Student: Which surface of the target does this antibody Fv cover?

Tutor: The target is an XRE family transcriptional regulator from Conexibacter, possibly just one domain of it. The Fv covers a charged helix, the loop after it, and a neighboring, largely nonpolar patch of helix and loop. All structures and binding effects here are computed estimates, untested by experiment.

Student: Here is the target: MGTRTLDRRRLDSPHRNPLLERFGLAARRLREERGLTRDAVGVASGLSPVYIGNIERGEVNPTLLTQTRLATGLGIPLDALVAAAFGDDERDR

And the starting Fv: VH: QVQLVESGGGSVQPGRSLRLSCEASGFTFGYQYDHWVRQPPGKGLEWVSSIISYNGKTAYADSVKGRFTISRDNARNSLYLQMNSLRLEDTAFYYCAKEILDVRKPGGHKYYWGQGTLVTVSS VL: QSVLTQPPSASGTPGQRVTISCSGSSSNIGSFAVYWYQQLPGTAPKLLIYRNDKRSSGVPDRFSGSRSGTSASLAISGLRSEDEADYYCAAQDLSIIYSIVFGTGTKVTVL

Here is the predicted structure of the unmutated complex.
């Protein structure tokens, strides 16, 4: 785990924020595992496919309402999306 | 492994009703997206209906809307299809299919089909 | 209500490569991943390919899938007599949320 000064600047930047990257990767994984394109999620969520891509790459900080729309577009409740991103390791299960 | 077993098929006259059941054996963890799919003998596959486990939302093919009702018993993890006002064209093998999404791990989206149950509608 | 279009039949001799096309629209194949099912005579359909190009457990690597635009293709290389079956493509469709649209089916005959 890189904890140098550059790494701390990464944590303060949306472009390199590890929380946004974890959330985005989980959203992308769930979308792809369900066989959904970004266009399909966009229709169901009311979010643009470009914006969904930005979320998936960790390039934007989605609001709670945006996260809820994204979960609806993925066909899952918001708590499931959060759990996929930040959920348990072996200690919790 | 999850195994799906359909039951409740049989022969009935037009206008009558049947209720199909689909029971899952094995451990099922996750969000379920369940489907009924039918296949008239000698013909292709046709989607009938779907239901989402966590919110109960349903969808139906136009050919069955208003006559068929899909439902789940979440406590028993059972899937049902109530088929009312049956018609000759409803004669088919009926399959249940389950998509199960375990959000906790990569590769947690699995697909299962049953072996089917025959519904025959004839005079 | 939508249907994905497949050729009604395809044939080859043992060892040949056979391809099966699946044509849809922007509302189905253009927006959703494609799945392929194999149905051996007298049996239930079996998932062969999921998410365009991924083989289900136990499916030999001579089966491959692809998707481009609003079309998809299943290829069977090294054709064997046990591959004689009906093949169906499938995808979701935006016109009815949570629906599945199946292809018209292709009967593969091994000569």
């Amino acid at each position: 785990m890189g904890t140098r000064t550059l790494d701390r600047r990464r944590l303060d930047s949306p472009h390199r924020n590890p929380l946004l990257e974890r959330f985005g990767l989980a959203a992308r994984r769930l979308r792809e595992e369900r066989g959904l394109t970004r266009d399909a999620v966009g229709v169901a969520s009311g979010l643009s496919p470009v914006y969904i891509g930005n979320i998936e790459r960790g390039e934007v900080n989605p609001t709670l309402l945006t996260q809820t729309r994204l979960a609806t577009g993925l066909g899952i409740p918001l708590d499931a999306l959060v759990a996929a991103a930040f959920g348990d390791d072996e200690r919790d299960r | 492994q999850v195994q799906l077993v359909e039951s409740g098929g049989g022969s009935v006259q037009p206008g009558r009703s049947l209720r199909l059941s689909c029971e899952a054996s094995g451990f099922t963890f996750g969000y379920q997206y369940d489907h009924w799919v039918r296949q008239p003998p000698g013909k292709g596959l046709e989607w009938v209906s779907s239901i989402i486990s966590y919110n109960g939302k349903t969808a139906y093919a136009d050919s069955v809307k208003g006559r068929f009702t899909i439902s789940r018993d979440n406590a028993r993890n059972s899937l049902y299809l109530q088929m009312n006002s049956l018609r000759l064209e409803d004669t088919a093998f009926y399959y249940c299919a389950k998509e199960i999404l375990d959000v906790r791990k990569p590769g947690g989206h699995k697909y299962y089909w049953g072996q089917g149950t025959l519904v025959t509608v004839s005079s | 209500q939508s249907v994905l279009t497949q050729p009604p039949s395809a044939s080859g001799t043992p060892g040949q490569r056979v391809t099966i096309s699946c044509s849809g629209s922007s509302s189905n194949i253009g927006s959703f991943a494609v799945y392929w099912y194999q149905q051996l005579p007298g049996t239930a359909p079996k998932l062969l390919i999921y998410r365009n190009d991924k083989r289900s457990s136990g499916v030999p690597d001579r089966f491959s899938g692809s998707r481009s635009g609003t079309s998809a293709s299943l290829a069977i290389s090294g054709l064997r007599s046990e591959d004689e079956a009906d093949y169906y493509c499938a995808a979701q469709d935006l016109s009815i949320i949570y629906s599945i649209v199946f292809g018209t089916g292709t009967k593969v005959t091994v000569l």

Where does each chain sit?

Tutor: Numbering runs sequentially along each chain, and I mark antibody residues as heavy or light. The heavy chain covers target Arg29 to Arg34 and Gly75 to Ala80, while the light chain runs along target Glu32 to Val43. Each step is compared with the parent sequence, the best design so far.

Student: What happens with heavy Tyr31His, Leu101Val and Tyr111Phe?

Tutor: Predicted binding is reduced. In the parent sequence, heavy Tyr31 rests against target Pro77 and Ala80, heavy Leu101 meets target Arg34, and heavy Tyr111 grazes target Glu33. Smaller side chains may cover less surface, but the variant has no reliable modeled placement, and no single replacement can be blamed.

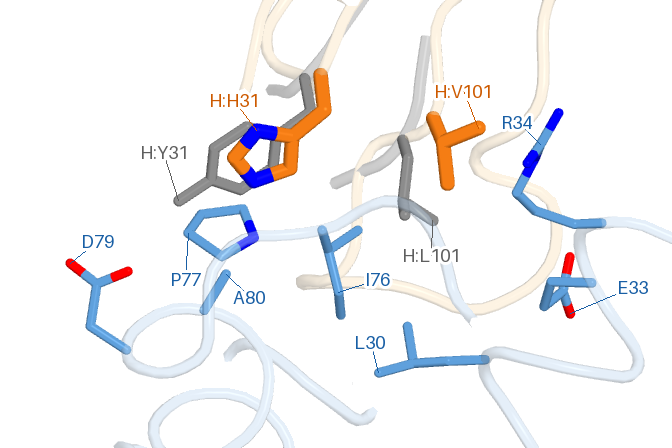
Heavy Tyr31His and Leu101Val are shown near target Arg34, Pro77 and Ala80, with old side chains gray, new ones orange and target residues blue. In every panel, a dashed line is a polar contact in that particular model; the text follows the consensus of the predictions, so the two can differ.

Student: And heavy Leu101Ile alone?

Tutor: It underperforms in silico, so the parent sequence stays. The new contacts are uncertain. Isoleucine, like valine, branches next to the backbone, so this CDR-H3 position beside target Arg34 may need leucine's shape as well as its hydrophobicity.

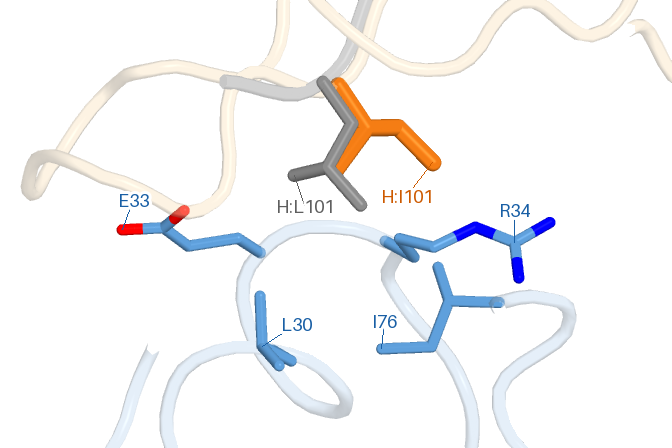
Heavy Leu101Ile is shown with target Leu30, Glu33 and Arg34.

Student: What about heavy Pro106Asn with light Tyr98Trp?

Tutor: The pair is predicted to boost binding, and both enter the parent sequence. Light Tyr98 in CDR-L3 has no consistent partner, whereas the larger tryptophan reaches target Arg34 and Gly75. Heavy position 106 gives up its contact with target Arg29, but the backbone of heavy Arg104 now hydrogen-bonds to that residue. Either the bigger ring or a more flexible loop could help.

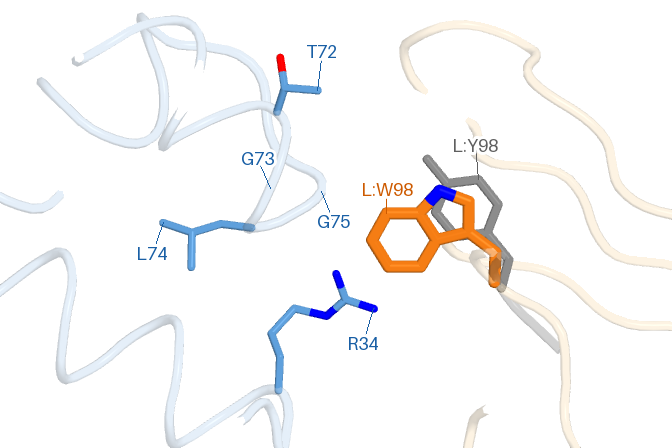
Light Tyr98Trp is shown with target Arg34, Gly73 and Gly75.

Student: How do heavy Asp102Ser, Lys105Arg and His109Asn fare with light Gln92Leu?

Tutor: Predicted binding is essentially unchanged, and none is kept. Heavy Arg105 trades lysine's contacts with target Glu90 and Arg91 for a salt bridge to Asp89. Heavy Asn109 holds target Glu33 but lets go of Arg34. Further salt bridges form, while heavy Tyr54 loses its hydrogen bond to target Ile76's backbone. Gains and losses may cancel.

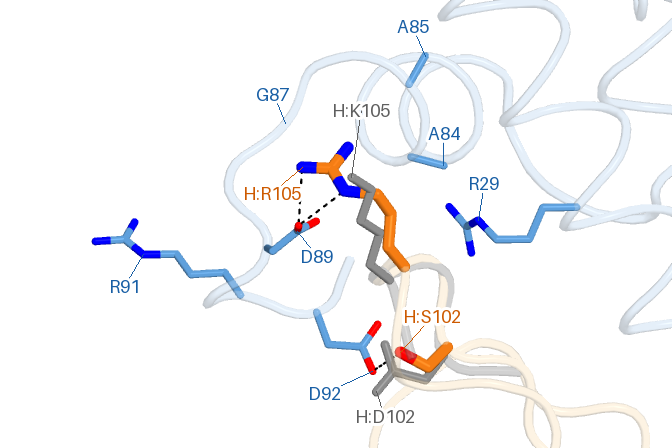
Heavy Lys105Arg and Asp102Ser are shown with target Arg29, Asp89 and Arg91.

Student: What do heavy Asn55Asp, light Asn52Asp and light Asp93Glu do?

Tutor: The predicted effect is positive, and they carry forward. The contacts do not explain it: none of these positions consistently touches the target before or after, and heavy Tyr54's hydrogen bond to target Ile76 disappears.

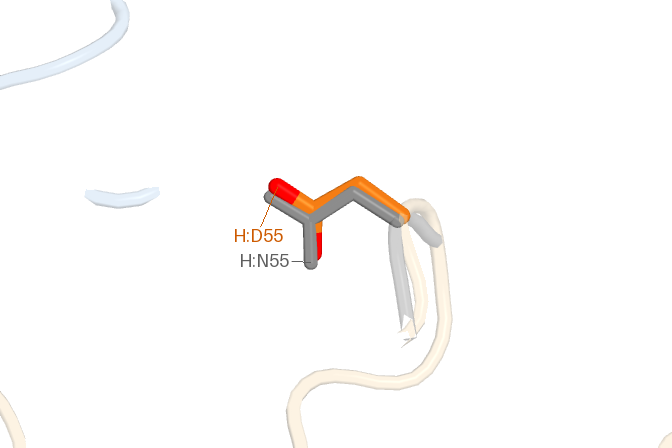
Heavy Asn55Asp is shown with no target residue near enough to draw.

Student: And heavy His109Ile?

Tutor: It outperforms in silico and joins the parent sequence. Histidine hydrogen-bonds to target Glu33's backbone and lies against Arg34, while isoleucine only brushes them. Heavy Leu101, however, now reaches target Leu30. Perhaps the loop settles into a nonpolar fit worth more than that hydrogen bond.

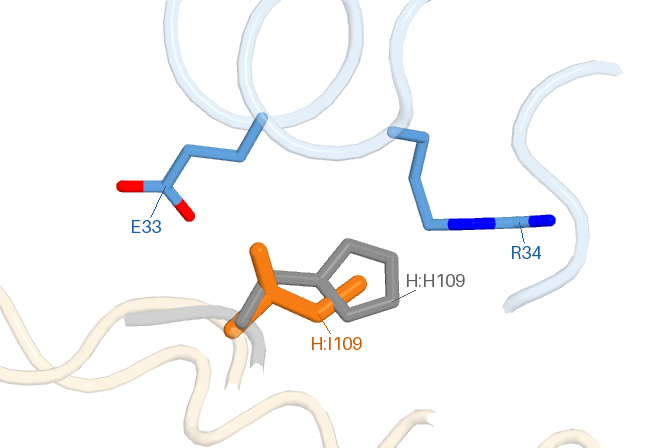
Heavy His109Ile is shown with target Glu33 and Arg34.

Student: What comes of heavy Leu101Arg with light Phe32Leu and Tyr35Gly?

Tutor: Predicted binding is sharply reduced, so they are dropped. No dependable arrangement emerges to inspect. Arginine plausibly brings unwelcome positive charge to where leucine meets target Leu30 and Arg34. The light chain also loses two rings, including Phe32's, which covers target Leu36 and Ala40.

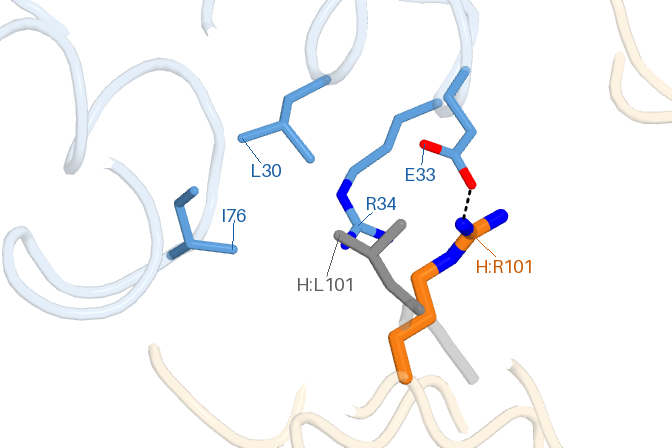
Heavy Leu101Arg is shown with target Leu30, Glu33 and Arg34.

Student: What about heavy Arg104Tyr and light Ser31Gln?

Tutor: The predicted effect is negative, and neither is retained. Both positions keep their backbone hydrogen bonds, heavy 104 to target Arg29 and light 31 to target Thr37. The tyrosine adds contact with target Ala83, Gly87 and Arg91, and the glutamine adds a side-chain bond to Thr37. These additions leave the decline unexplained.

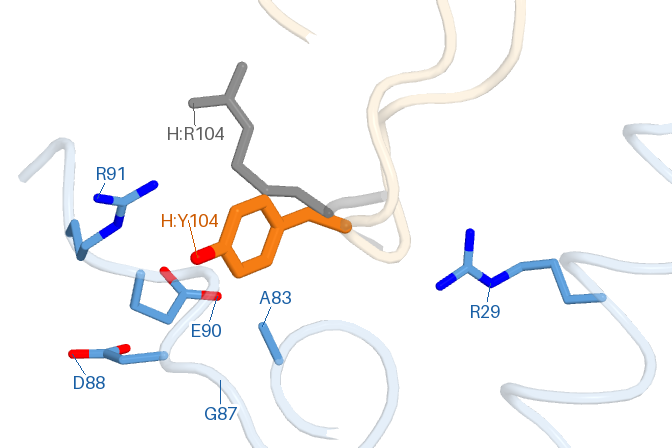
Heavy Arg104Tyr is shown with target Arg29, Ala83, Gly87 and Arg91.

Student: And light Ile100Gly?

Tutor: Predicted binding is about the same, so isoleucine stays. Neither residue engages the target consistently, which suggests this CDR-L3 side chain contributes little to the interface.

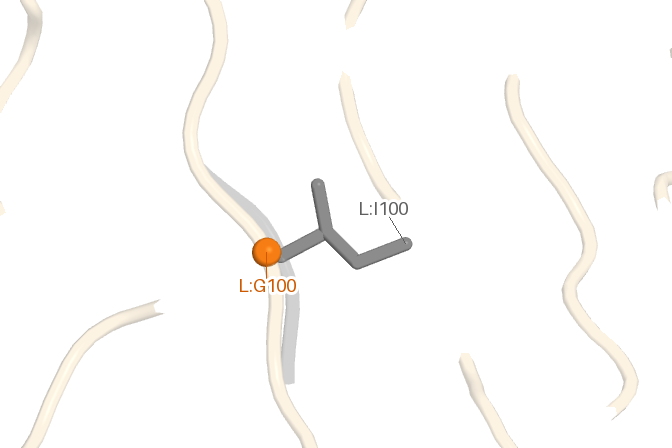
Light Ile100Gly is shown without any target residue in drawing range.

Student: How about heavy Phe29Ser, Ile52Thr and Tyr54Phe, plus light Gln92Gly?

Tutor: Predicted binding is improved, making this the parent sequence. Heavy Phe54 in CDR-H2 covers target Gly75, Ile76 and Pro77 just as tyrosine does, and the other replaced positions have little or no contact. Elsewhere, heavy Tyr31 gains target Ile76, light Ile97 gains target Ala44, and light Trp98 exchanges target Gly75 for Leu36. Smaller residues may let the loops settle against nonpolar surface, though the credit cannot be divided.

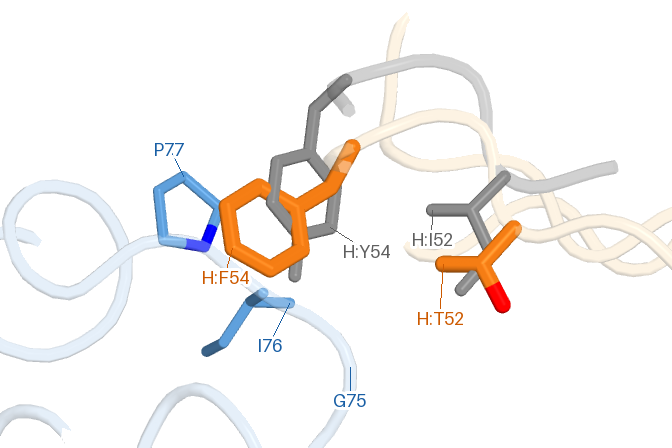
Heavy Tyr54Phe and Ile52Thr are shown with target Gly75, Ile76 and Pro77.

Student: What follows from heavy Gly108Tyr and Ile109Arg with light Ile97Ser?

Tutor: They are predicted to diminish binding greatly and are discarded. Heavy Arg109 presses against target Glu33 and Arg34, placing like charges close together, and heavy Tyr33 and Leu101 lose their hold on Arg34. Light Ser97 no longer reaches target Ala44, while heavy Tyr108 only skims target Glu33. Repulsion and lost packing probably outweigh a new salt bridge from light Arg51 to target Glu33.

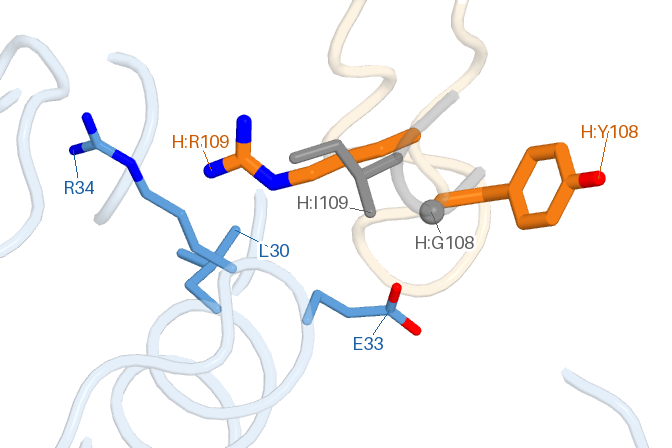
Heavy Ile109Arg and Gly108Tyr are shown with target Glu33 and Arg34.

Student: And heavy Lys105Arg with light Leu94Met?

Tutor: The pair underperforms in silico, leaving the parent sequence in place. Heavy Arg105 forms a salt bridge with target Asp89, where lysine has only glancing contacts. Methionine keeps leucine's partners, target Ala40 and Val43, and adds Asp39. Yet light Trp98 loses target Ala44 and heavy Tyr31 loses target Ile76, so disturbed packing is a possible cause.

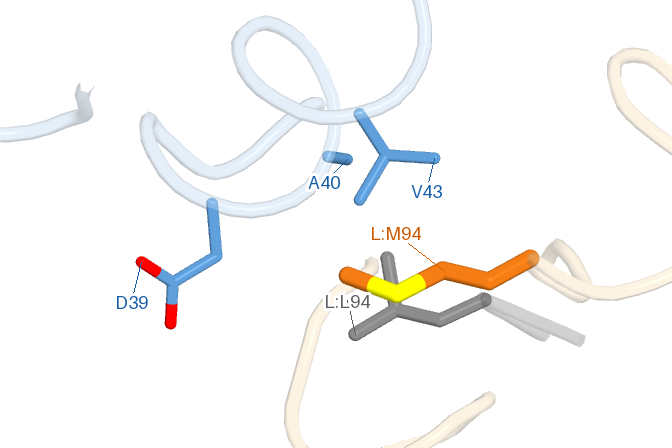
Light Leu94Met is shown with target Asp39, Ala40 and Val43.

Student: What about heavy Tyr33Glu and Phe54Ile?

Tutor: The predicted effect is strongly negative, so both rings stay. Glutamate makes a salt bridge with target Arg34 but gives up tyrosine's packing and backbone hydrogen bond at target Gly75. Isoleucine keeps phenylalanine's partners, while light Trp98 loses target Leu36, Ala44 and Gly73. Charge pairing apparently cannot make up for this lost aromatic coverage.

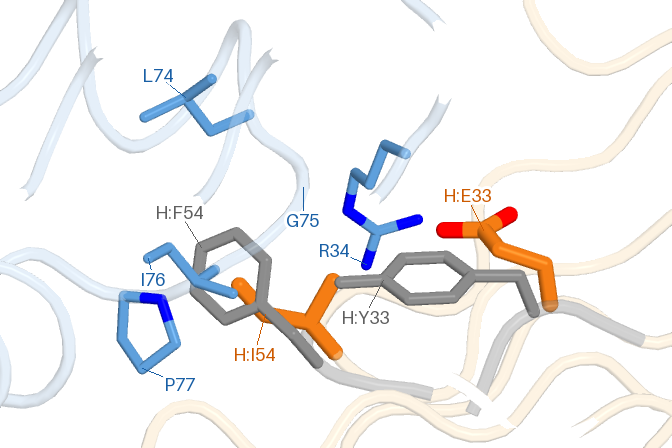
Heavy Phe54Ile and Tyr33Glu are shown with target Arg34, Gly75, Ile76 and Pro77.

Student: And heavy Phe54Tyr with Lys105Arg?

Tutor: Predicted binding is roughly unchanged, and neither is adopted. Either ring covers target Gly75 to Pro77, so the hydroxyl seems to matter little. Heavy Arg105 adds a backbone hydrogen bond to target Asp89 without evident benefit.

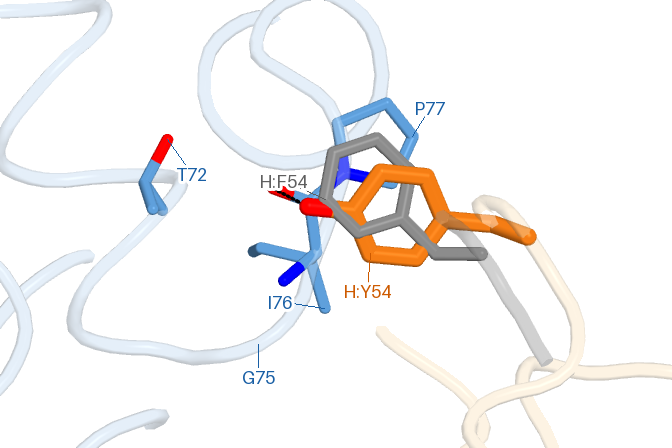
Heavy Phe54Tyr is shown with target Gly75, Ile76 and Pro77.

Student: What happens with light Gly30Lys, Ser31Gly, Phe32His and Ala33Lys?

Tutor: This set is predicted to diminish binding and is not kept. CDR-L1's backbone bonds to target Gly35 and Thr37 survive, but light His32 lacks phenylalanine's contact with target Ala40. Heavy Tyr33 and Phe54 also lose packing against target Gly75, and heavy Tyr31 against Ile76, suggesting that the whole Fv shifts.

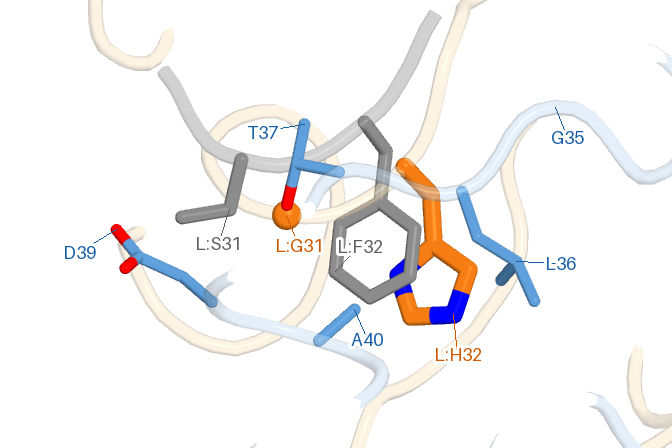
Light Ser31Gly and Phe32His are shown with target Leu36, Thr37 and Ala40.

Student: Which design comes out best overall?

Tutor: The one carrying heavy Phe29Ser, Ile52Thr, Tyr54Phe, Asn55Asp, Pro106Asn and His109Ile, with light Asn52Asp, Gln92Gly, Asp93Glu and Tyr98Trp. Its predicted binding is far better than the starting Fv's, and its interface is modeled with confidence.

Its sequence is: VH: QVQLVESGGGSVQPGRSLRLSCEASGFTSGYQYDHWVRQPPGKGLEWVSSITSFDGKTAYADSVKGRFTISRDNARNSLYLQMNSLRLEDTAFYYCAKEILDVRKNGGIKYYWGQGTLVTVSS VL: QSVLTQPPSASGTPGQRVTISCSGSSSNIGSFAVYWYQQLPGTAPKLLIYRDDKRSSGVPDRFSGSRSGTSASLAISGLRSEDEADYYCAAGELSIIWSIVFGTGTKVTVL

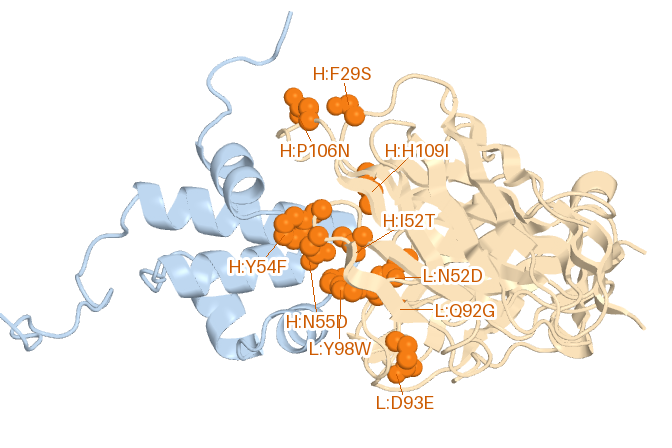
The final complex is shown with the target pale blue, the binder pale orange and side chains that differ from the start as orange spheres.

Student: So what does this target want from a binder?

Tutor: The predictions favor nonpolar coverage anchored by backbone hydrogen bonds. Aromatic rings at heavy 31, 33 and 54 cover the target's Gly75 to Ala80 patch, with heavy Tyr33 bonding to Gly75's backbone. Leucine at heavy 101 fits target Leu30 and Arg34, and isoleucine is favored over histidine at heavy 109. Light Phe32, Leu94, Ile97 and Trp98 together cover target Leu36, Ala40, Val43 and Ala44. The backbones of heavy 103 and 104 hold target Arg29, and those of light 31 and 33 hold target Thr37 and Gly35.

The predictions disfavor isoleucine at heavy 101. From combined replacements, and so less certainly, they also warn against arginine near target Arg34, shrinking the interface rings, and trading nonpolar packing for salt bridges.